Student: What is the target, and where does the binder sit?

Tutor: It is pyridoxamine 5'-phosphate oxidase from Alcaligenaceae, or possibly one domain of it. The site spans loops, helices and strands, mixing aromatic and charged side chains.

Student: Here is the target sequence: MSEQSELLKHLQQLLRSKRSASFATLTNQGEPFVSMVPFAIDTQHAHFVIHISEFAAHTRYLLQRPTASLMLCTSEEEDKPVHDLSRVTFQVNAIAQERGTTSWAYYRDVYLNRFPDVEFMTHFKDFNFFALEITRIRQVAGFGAAKTLDVSEVQSLIKTL

And the starting design, a 91-residue minibinder: MKISYGVDENGNPYIYDEEEGVRIYQVTDEDGNEVTLDIKPGELDLEDFKQLLEALEQFRETLKERGASPKLIYHIELAIENVKENIEQLE

In silico complex, binder last:
């Protein structure tokens, strides 16, 4: 309880401070492909939200295979050992949001709440919103413990953000 | 798909799908603040992406000459880089 409560506090801080993540998808051949995505947080449904172009390779891969991973890591600092970096990996399923629907408008508002300066990009029809539903969480805290976190507890945490 | 580049009567650039008879990438206001695209990238092959790259590069140059906003230029540059990535993945 105390150790897991401390891990959840570390996760909360990471989710509040990081606005971009490493994003892993599978190519059509089943090979890993890693890119970077900015993300927002849907605190009502405990989803991540991304806004990516149909021209981007990760979008094509995601539409073919909606399984992906999202990894957040604290920033490197010159005086800190890299092996102490706190990081978390989320396994996710992507749910494309169809333009013109209520769901699309909802996720647009969630995304723009975090990134108000990119409102102009929501007018580009080649960009799509995806809701990323969390299926598994693996955390590595700075004190060396790797743990699989309970999805429902993480979802409850996200809903309090 | 057969993709061509054009400029309308107001000097606004567009990209045209000659087979479907529609504009697939165009500026939607005079200030260049909104660009629409009606293309389905999952339906494009390597030769389509190469044609699209060439058209987007001309689109960008026309917008730069018109003094388009940095936000619109950013979008076009991002589209160009994404199309280049698709070409690399398909070659």
């Amino acid at each position: 309880m105390s150790e897991q409560s401390e891990l959840l506090k570390h996760l909360q801080q990471l989710l509040r401070s990081k606005r971009s993540a490493s994003f892993a998808t599978l190519t059509n051949q089943g090979e890993p492909f890693v890119s970077m995505v900015p993300f927002a947080i849907d605190t009502q449904h405990a989803h991540f939200v991304i806004h990516i172009s149909e021209f981007a390779a990760h979008t094509r891969y995601l539409l073919q295979r909606p399984t992906a991973s999202l990894m957040l890591c604290t920033s490197e600092e010159e005086d800190k050992p890299v092996h102490d970096l706190s990081r978390v990996t989320f396994q996710v399923n992507a749910i494309a949001q169809e333009r013109g629907t209520t769901s699309w408008a909802y996720y647009r508002d969630v995304y723009l709440n975090r990134f108000p300066d990119v409102e102009f990009m929501t007018h580009f029809k080649d960009f799509n919103f995806f809701a990323l539903e969390i299926t598994r969480i693996r955390q590595v805290a700075g004190f060396g413990a790797a743990k699989t976190l309970d999805v429902s507890e993480v979802q409850s945490l996200i809903k309090t953000l | 798909m057969k993709i061509s580049y054009g400029v309308d009567e107001n000097g606004n650039p567009y990209i045209y799908d000659e087979e479907e008879g529609v504009r697939i990438y165009q500026v939607t206001d005079e200030d260049g603040n909104e660009v629409t695209l009606d293309i389905k990238p999952g339906e494009l092959d390597l030769e389509d992406f190469k044609q699209l790259l060439e058209a987007l590069e001309q689109f960008r140059e026309t917008l730069k000459e018109r003094g388009a906003s940095p936000k619109l230029i950013y979008h076009i540059e991002l589209a160009i880089e994404n199309v280049k990535e698709n070409i690399e993945q398909l070659e």

What is the evidence?

Tutor: Every structure is a model, and every verdict on binding comes from a computed assessment of the interface, not a measurement.

Student: The first trial is V35Y, in the binder's fourth strand.

Tutor: It is predicted to be tolerated, with no gain. Val35 only grazes the target's Lys125. The tyrosine variant has no reliable placement on the target, so what the ring does is unclear.

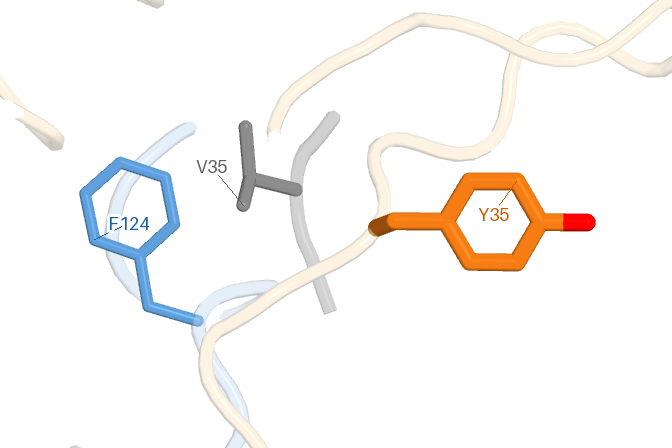
V35Y near the target's Phe124, with the old side chain gray, the new one orange and target residues blue. Throughout, dashed lines are the polar contacts of just the one model drawn; the description keeps to bonds found in a majority of the models.

Student: What about L37K together with I39V?

Tutor: The pair is predicted to impair binding. Leu37, in the same strand, rests on the target's Phe55 and Asp126, and Ile39, in the following loop, also meets Phe55. Adding a charge and shortening a side chain may weaken that nonpolar cover, but the variant's position is uncertain and neither mutation is isolated.

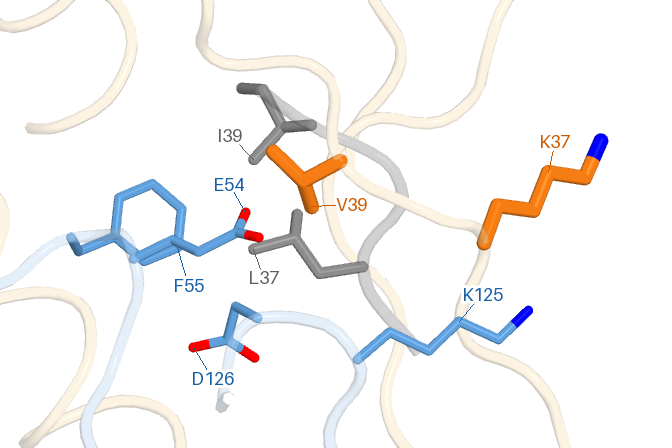
L37K and I39V, overlaid on the earlier design's pose, with the target's Glu54, Phe55, Lys125 and Asp126.

Student: And E34Q, in a binder loop?

Tutor: It ranks about the same. Glu34 only brushes the target's His123, so its charge may matter little, though the glutamine variant cannot be placed with confidence.

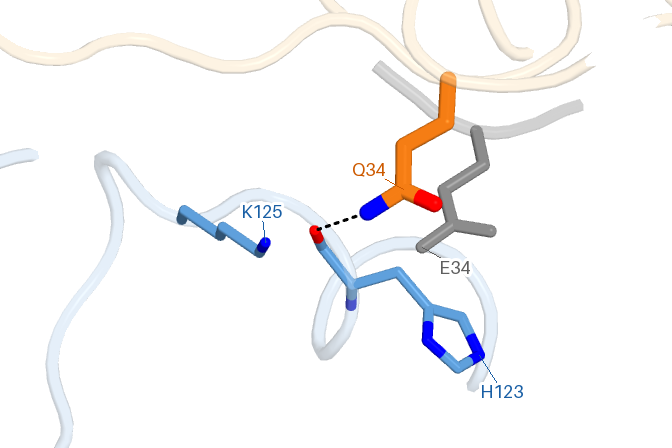
E34Q with the target's His123 and Lys125.

Student: How does N86L fare, in the binder's second helix?

Tutor: Predicted affinity is lower. Asn86 hydrogen-bonds to the target's Arg60 and to the backbone of its Phe55. A leucine side chain can make neither bond, which may contribute, but the model settles on no dependable arrangement to confirm it.

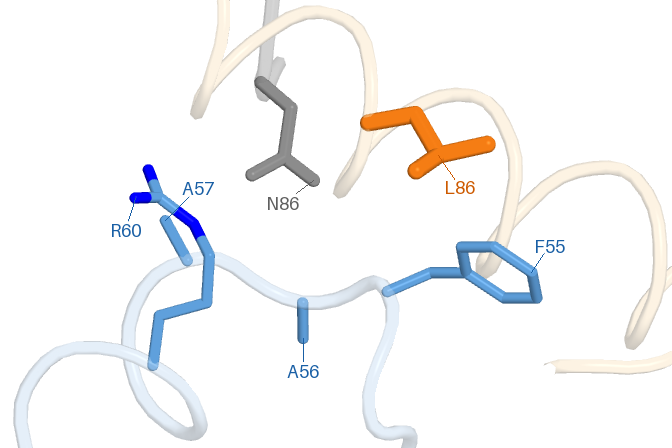
N86L, overlaid on the earlier design's pose, with the target's Phe55, Ala56, Ala57 and Arg60.

Student: What does A79T do, in that same helix?

Tutor: It is predicted to be advantageous. Ala79 has no consistent contact with the target, while threonine just reaches the target's Asp126. The extra bulk may fill a gap, though so light a touch hardly explains the gain. Thr79 is carried forward into the best design so far.

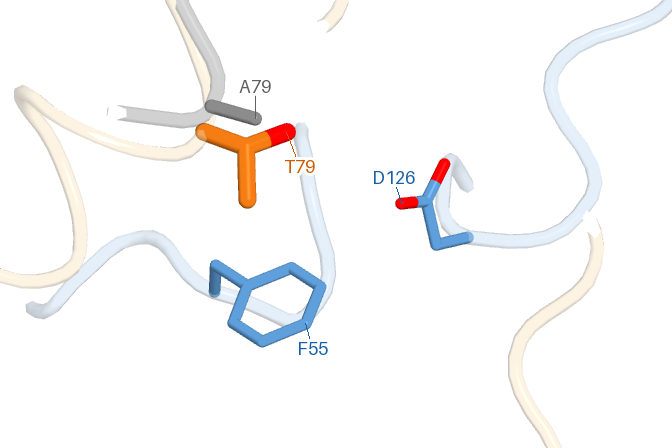
A79T with the target's Phe55 and Asp126.

Student: Next come Y74W and N86F, both in the second helix.

Tutor: Together they leave predicted affinity about level. Tyr74 lies against the target's Phe120 and Met121, and the larger tryptophan adds Phe124. The binder's Phe86 trades the asparagine's hydrogen bonds for packing against the target's Ala57 and Arg60. Elsewhere, the binder's Asn33 and Thr36 gain contacts while its Leu37 and Glu85 lose some. Gains and losses may cancel, and neither mutation is kept.

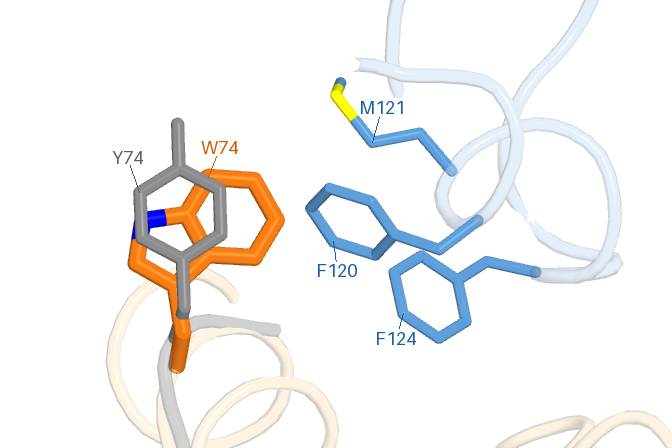
Y74W with the target's Phe120, Met121 and Phe124.

Student: What happens with E85L, also in that helix?

Tutor: It is predicted to destabilize the complex. Glu85 leans on the target's Ala57, whereas leucine finds no lasting partner. A new salt bridge between the binder's Glu34 and the target's Lys125, among other gains, does not compensate. This exposed position may prefer a polar side chain.

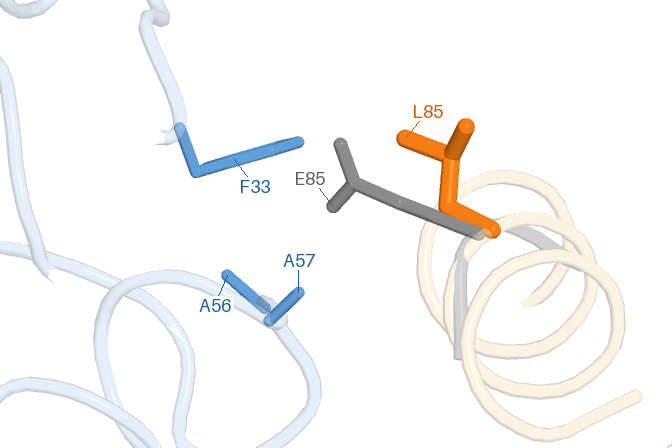
E85L with the target's Phe33, Ala56 and Ala57.

Student: And Q89I, a turn further along?

Tutor: The ranking is essentially unchanged. Gln89 packs against the target's Tyr61 and hydrogen-bonds to it, while isoleucine only skims Ala57 and Tyr61. That bond appears dispensable here, but with nothing gained, glutamine stays.

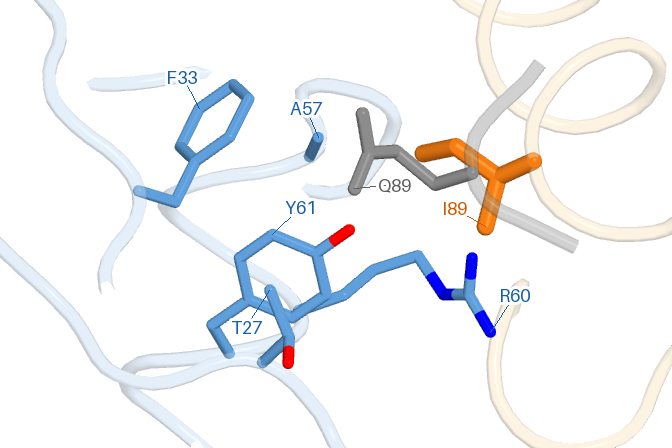
Q89I with the target's Thr27, Phe33, Ala57, Arg60 and Tyr61.

Student: What about G42S, in a binder loop, with L56F, in the first helix?

Tutor: The pair is predicted to improve binding greatly. Neither original residue keeps a contact with the target. Now Ser42 meets the target's Arg60, and Phe56 settles against its Phe55, plausibly through favorable packing of aromatic rings. The binder's Tyr25 also gains a hydrogen bond to the target's Asp126, and its Val35 reaches Phe124, although its Leu52 and Tyr74 lose some packing. The credit cannot be divided, and both mutations join the best design so far.

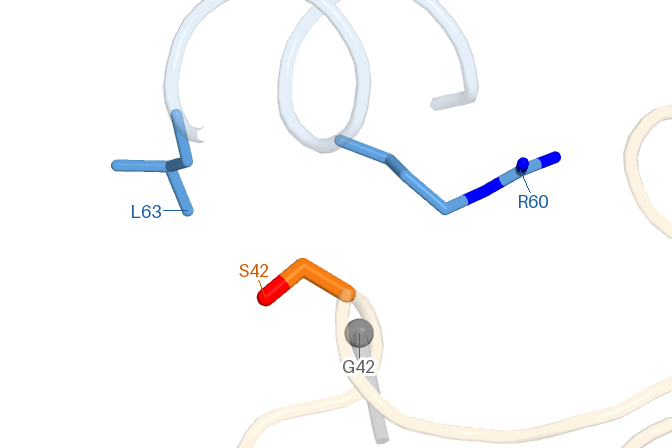
G42S with the target's Arg60 and Leu63.

Student: Then F56V, with L90I at the end of the second helix?

Tutor: This ranks far lower. Valine no longer reaches the target's Phe55, and isoleucine loses the contact Leu90 makes with the target's Arg60. The hydrogen bonds from the binder's Tyr25 to Asp126 and from its Val35 to Lys125 also disappear. Both new side chains branch close to the backbone, which may limit their reach and suit helices poorly. Either could be responsible.

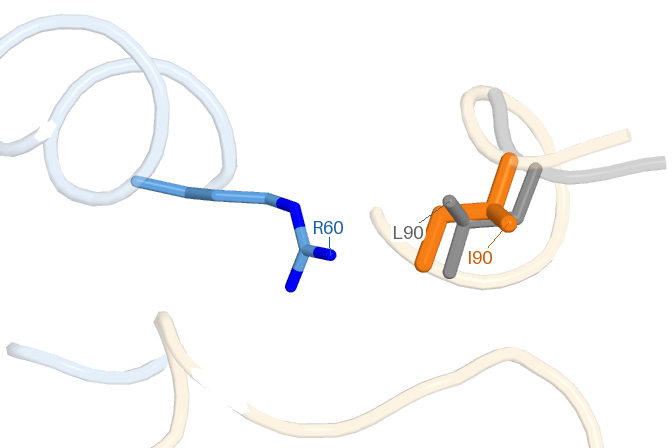
L90I with the target's Arg60.

Student: How about N86T?

Tutor: It is predicted to stabilize the complex. Asparagine bonds to the target's Phe55 backbone and Arg60; threonine keeps the first and exchanges the second for the Ala57 backbone. The binder's Pro41 backbone now bonds to Arg60, and its Phe49 and Leu52 close against Phe55. A compact hydroxyl side chain may satisfy the target's backbone while letting the surfaces draw together. The best design so far now includes Thr86.

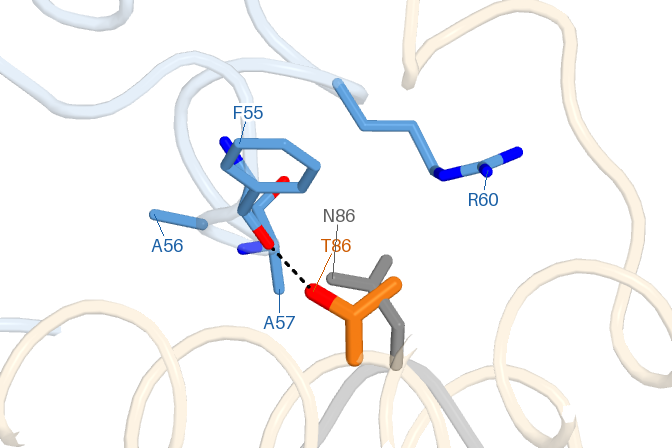
N86T with the target's Phe55, Ala56, Ala57 and Arg60.

Student: What does E85W do next door?

Tutor: It is predicted to be damaging. Glu85 by now touches the target's Phe33 and Ala57, and tryptophan adds Ala56 and His58. However, the binder's Ser42 loses its packing against Arg60, and its Gln89 leaves the target's Phe33. Bulk may disturb the fit, and, as with leucine, losing the charged group may have a cost.

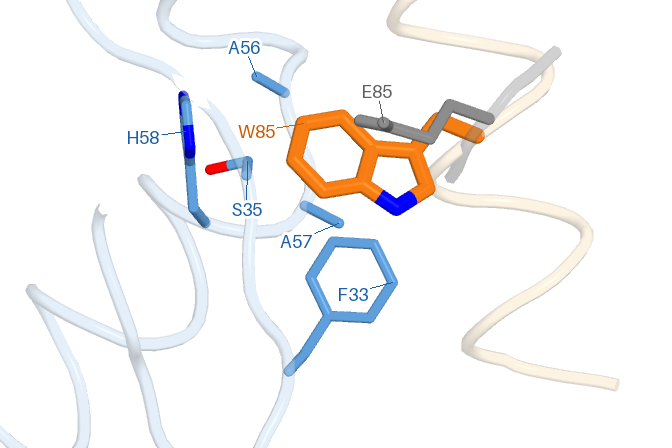
E85W with the target's Phe33, Ser35, Ala56, Ala57 and His58.

Student: And Y25E, in the binder's third strand?

Tutor: Predicted affinity is much lower. Tyr25 lies against the target's Phe55 and Asp126 and hydrogen-bonds to the latter. Glutamate keeps none of this, and the binder's Val35 also loses its hold on the target's Phe124 and Lys125. Replacing a ring and its hydroxyl with a negative charge probably removes packing and repels Asp126.

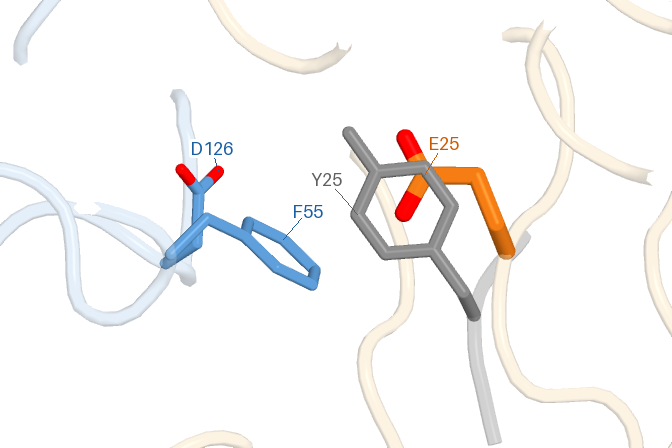
Y25E with the target's Phe55 and Asp126.

Student: What about L37F, in the fourth strand, with P41Y in the loop beyond?

Tutor: The combination is predicted to impair binding severely. Phenylalanine keeps leucine's target partners, Glu54, Phe55 and Asp126. Tyrosine still meets Glu54 and Phe55, but swaps proline's backbone bond to Arg60 for packing there and a bond to the Ala56 backbone. The binder's Val35 and Thr36 let go of Lys125, and its Ser42 loses a backbone bond to Arg60. Larger rings, or the loss of proline's rigidity, may shift the strand and loop; the two mutations cannot be separated.

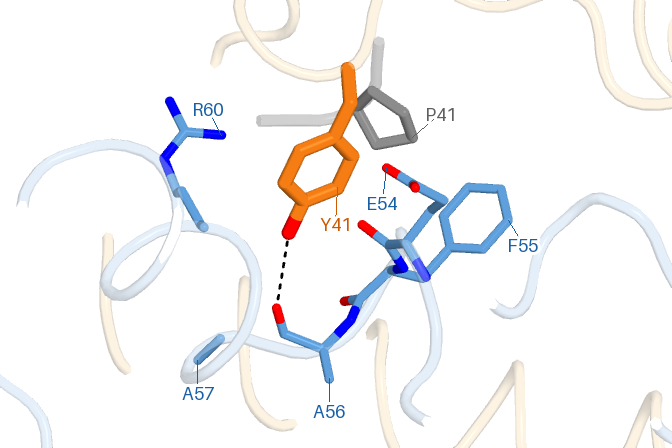
P41Y with the target's Glu54, Phe55, Ala56, Ala57 and Arg60.

Student: How does S42D turn out?

Tutor: It is predicted to be tolerated, without benefit. Ser42 touches the target's Arg60 and bonds to it through the backbone. Aspartate loses the bond, keeps the touch and adds the target's Leu63. Despite the opposite charges, no salt bridge appears, and serine stays.

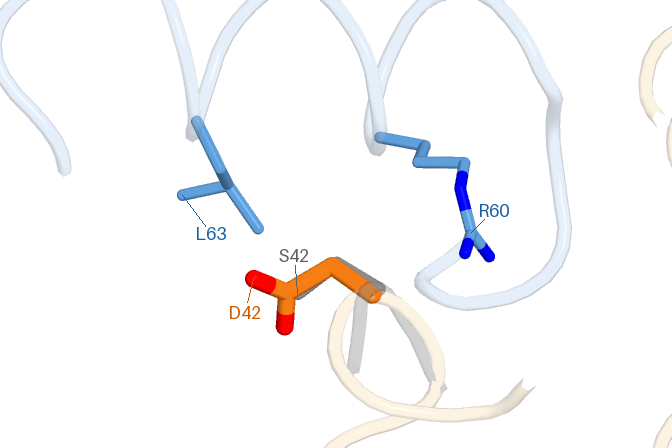
S42D with the target's Arg60 and Leu63.

Student: And L78E, in the second helix?

Tutor: Predicted affinity hardly moves. Leu78 rests against the target's Phe127, which glutamate only grazes. That nonpolar contact seems to contribute little, and the mutation is not kept.

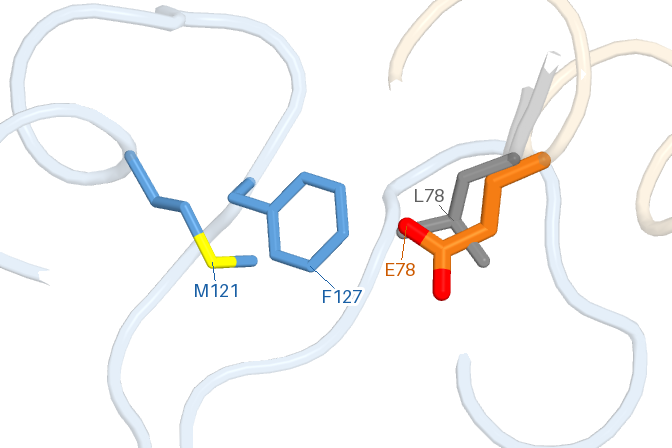
L78E with the target's Met121 and Phe127.

Student: What about N33F, in a binder loop?

Tutor: It ranks level with the best design so far. Asparagine brushes the target's His123 and Phe124; phenylalanine adds Phe120, but just as lightly. A ring that is merely near other rings probably buries too little surface to help.

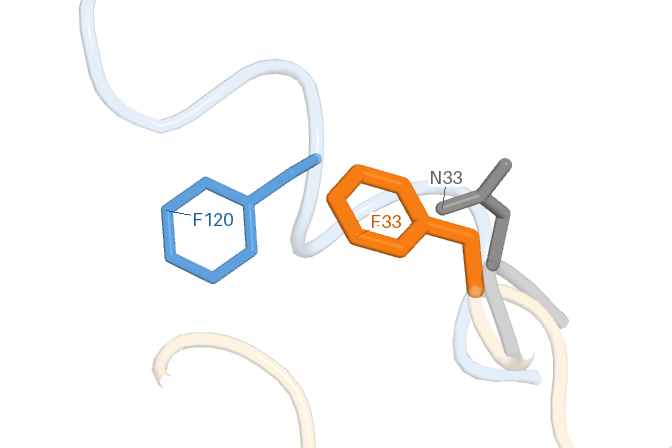
N33F with the target's Phe120.

Student: And F49Y, in the first helix, with L90R?

Tutor: They are predicted to destabilize the complex strongly. Tyr49 meets the target's Phe55 as phenylalanine does. Arg90 still touches the target's Arg60 but brings a like charge close, while the binder's Ser42 loses packing there and its Leu44 loses a backbone bond. Repulsion is a plausible cause, though the added hydroxyl at position 49 could also cost something.

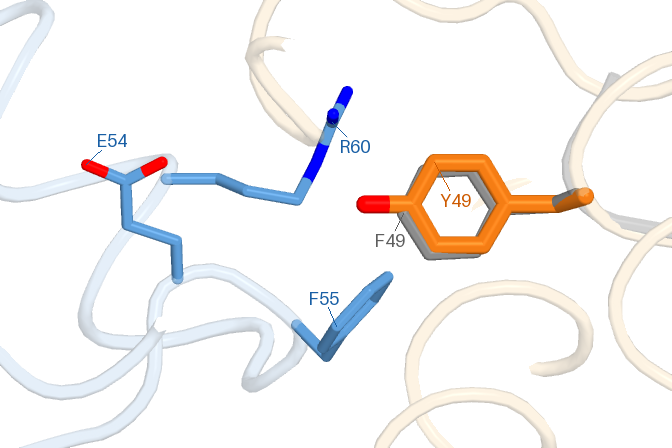
F49Y with the target's Glu54, Phe55 and Arg60.

Student: Which design is best overall?

Tutor: The one carrying G42S, L56F, A79T and N86T. It ranks far higher than the start, and its interface is modelled with confidence.

Its sequence is: MKISYGVDENGNPYIYDEEEGVRIYQVTDEDGNEVTLDIKPSELDLEDFKQLLEAFEQFRETLKERGASPKLIYHIELTIENVKETIEQLE

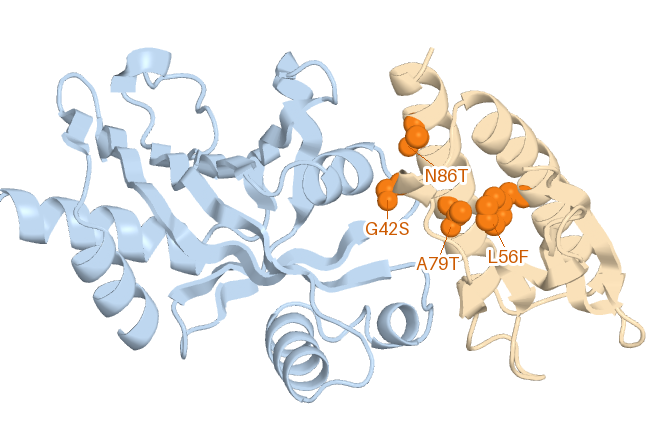
The whole final complex, with the target pale blue, the binder pale orange and side chains that differ from the start as orange spheres.

Student: So what does this target want from a binder?

Tutor: The predictions favor enclosing the target's Phe55 with aromatic and nonpolar side chains, here the binder's Tyr25, Leu37, Pro41, Phe49, Leu52, Phe56 and Val83. Around these, they favor threonine at binder position 79, a small hydroxyl at 86 facing the target's backbone, and tyrosine at 25 bonding to the target's Asp126, as the binder's His75 also does. The target's Arg60 is held by backbone bonds from the binder's Pro41, Ser42 and Leu44, with Leu90 alongside, and its Lys125 by the Val35 backbone.

Binder positions 33, 34, 78 and 89 look more forgiving. The predictions argue against an acid at 25, leucine at 86, and leucine or tryptophan in place of Glu85. Less certainly, since these changes come in pairs, they discourage shrinking Phe56, adding charge at 37, enlarging Leu37 and Pro41, or placing a positive charge beside the target's Arg60.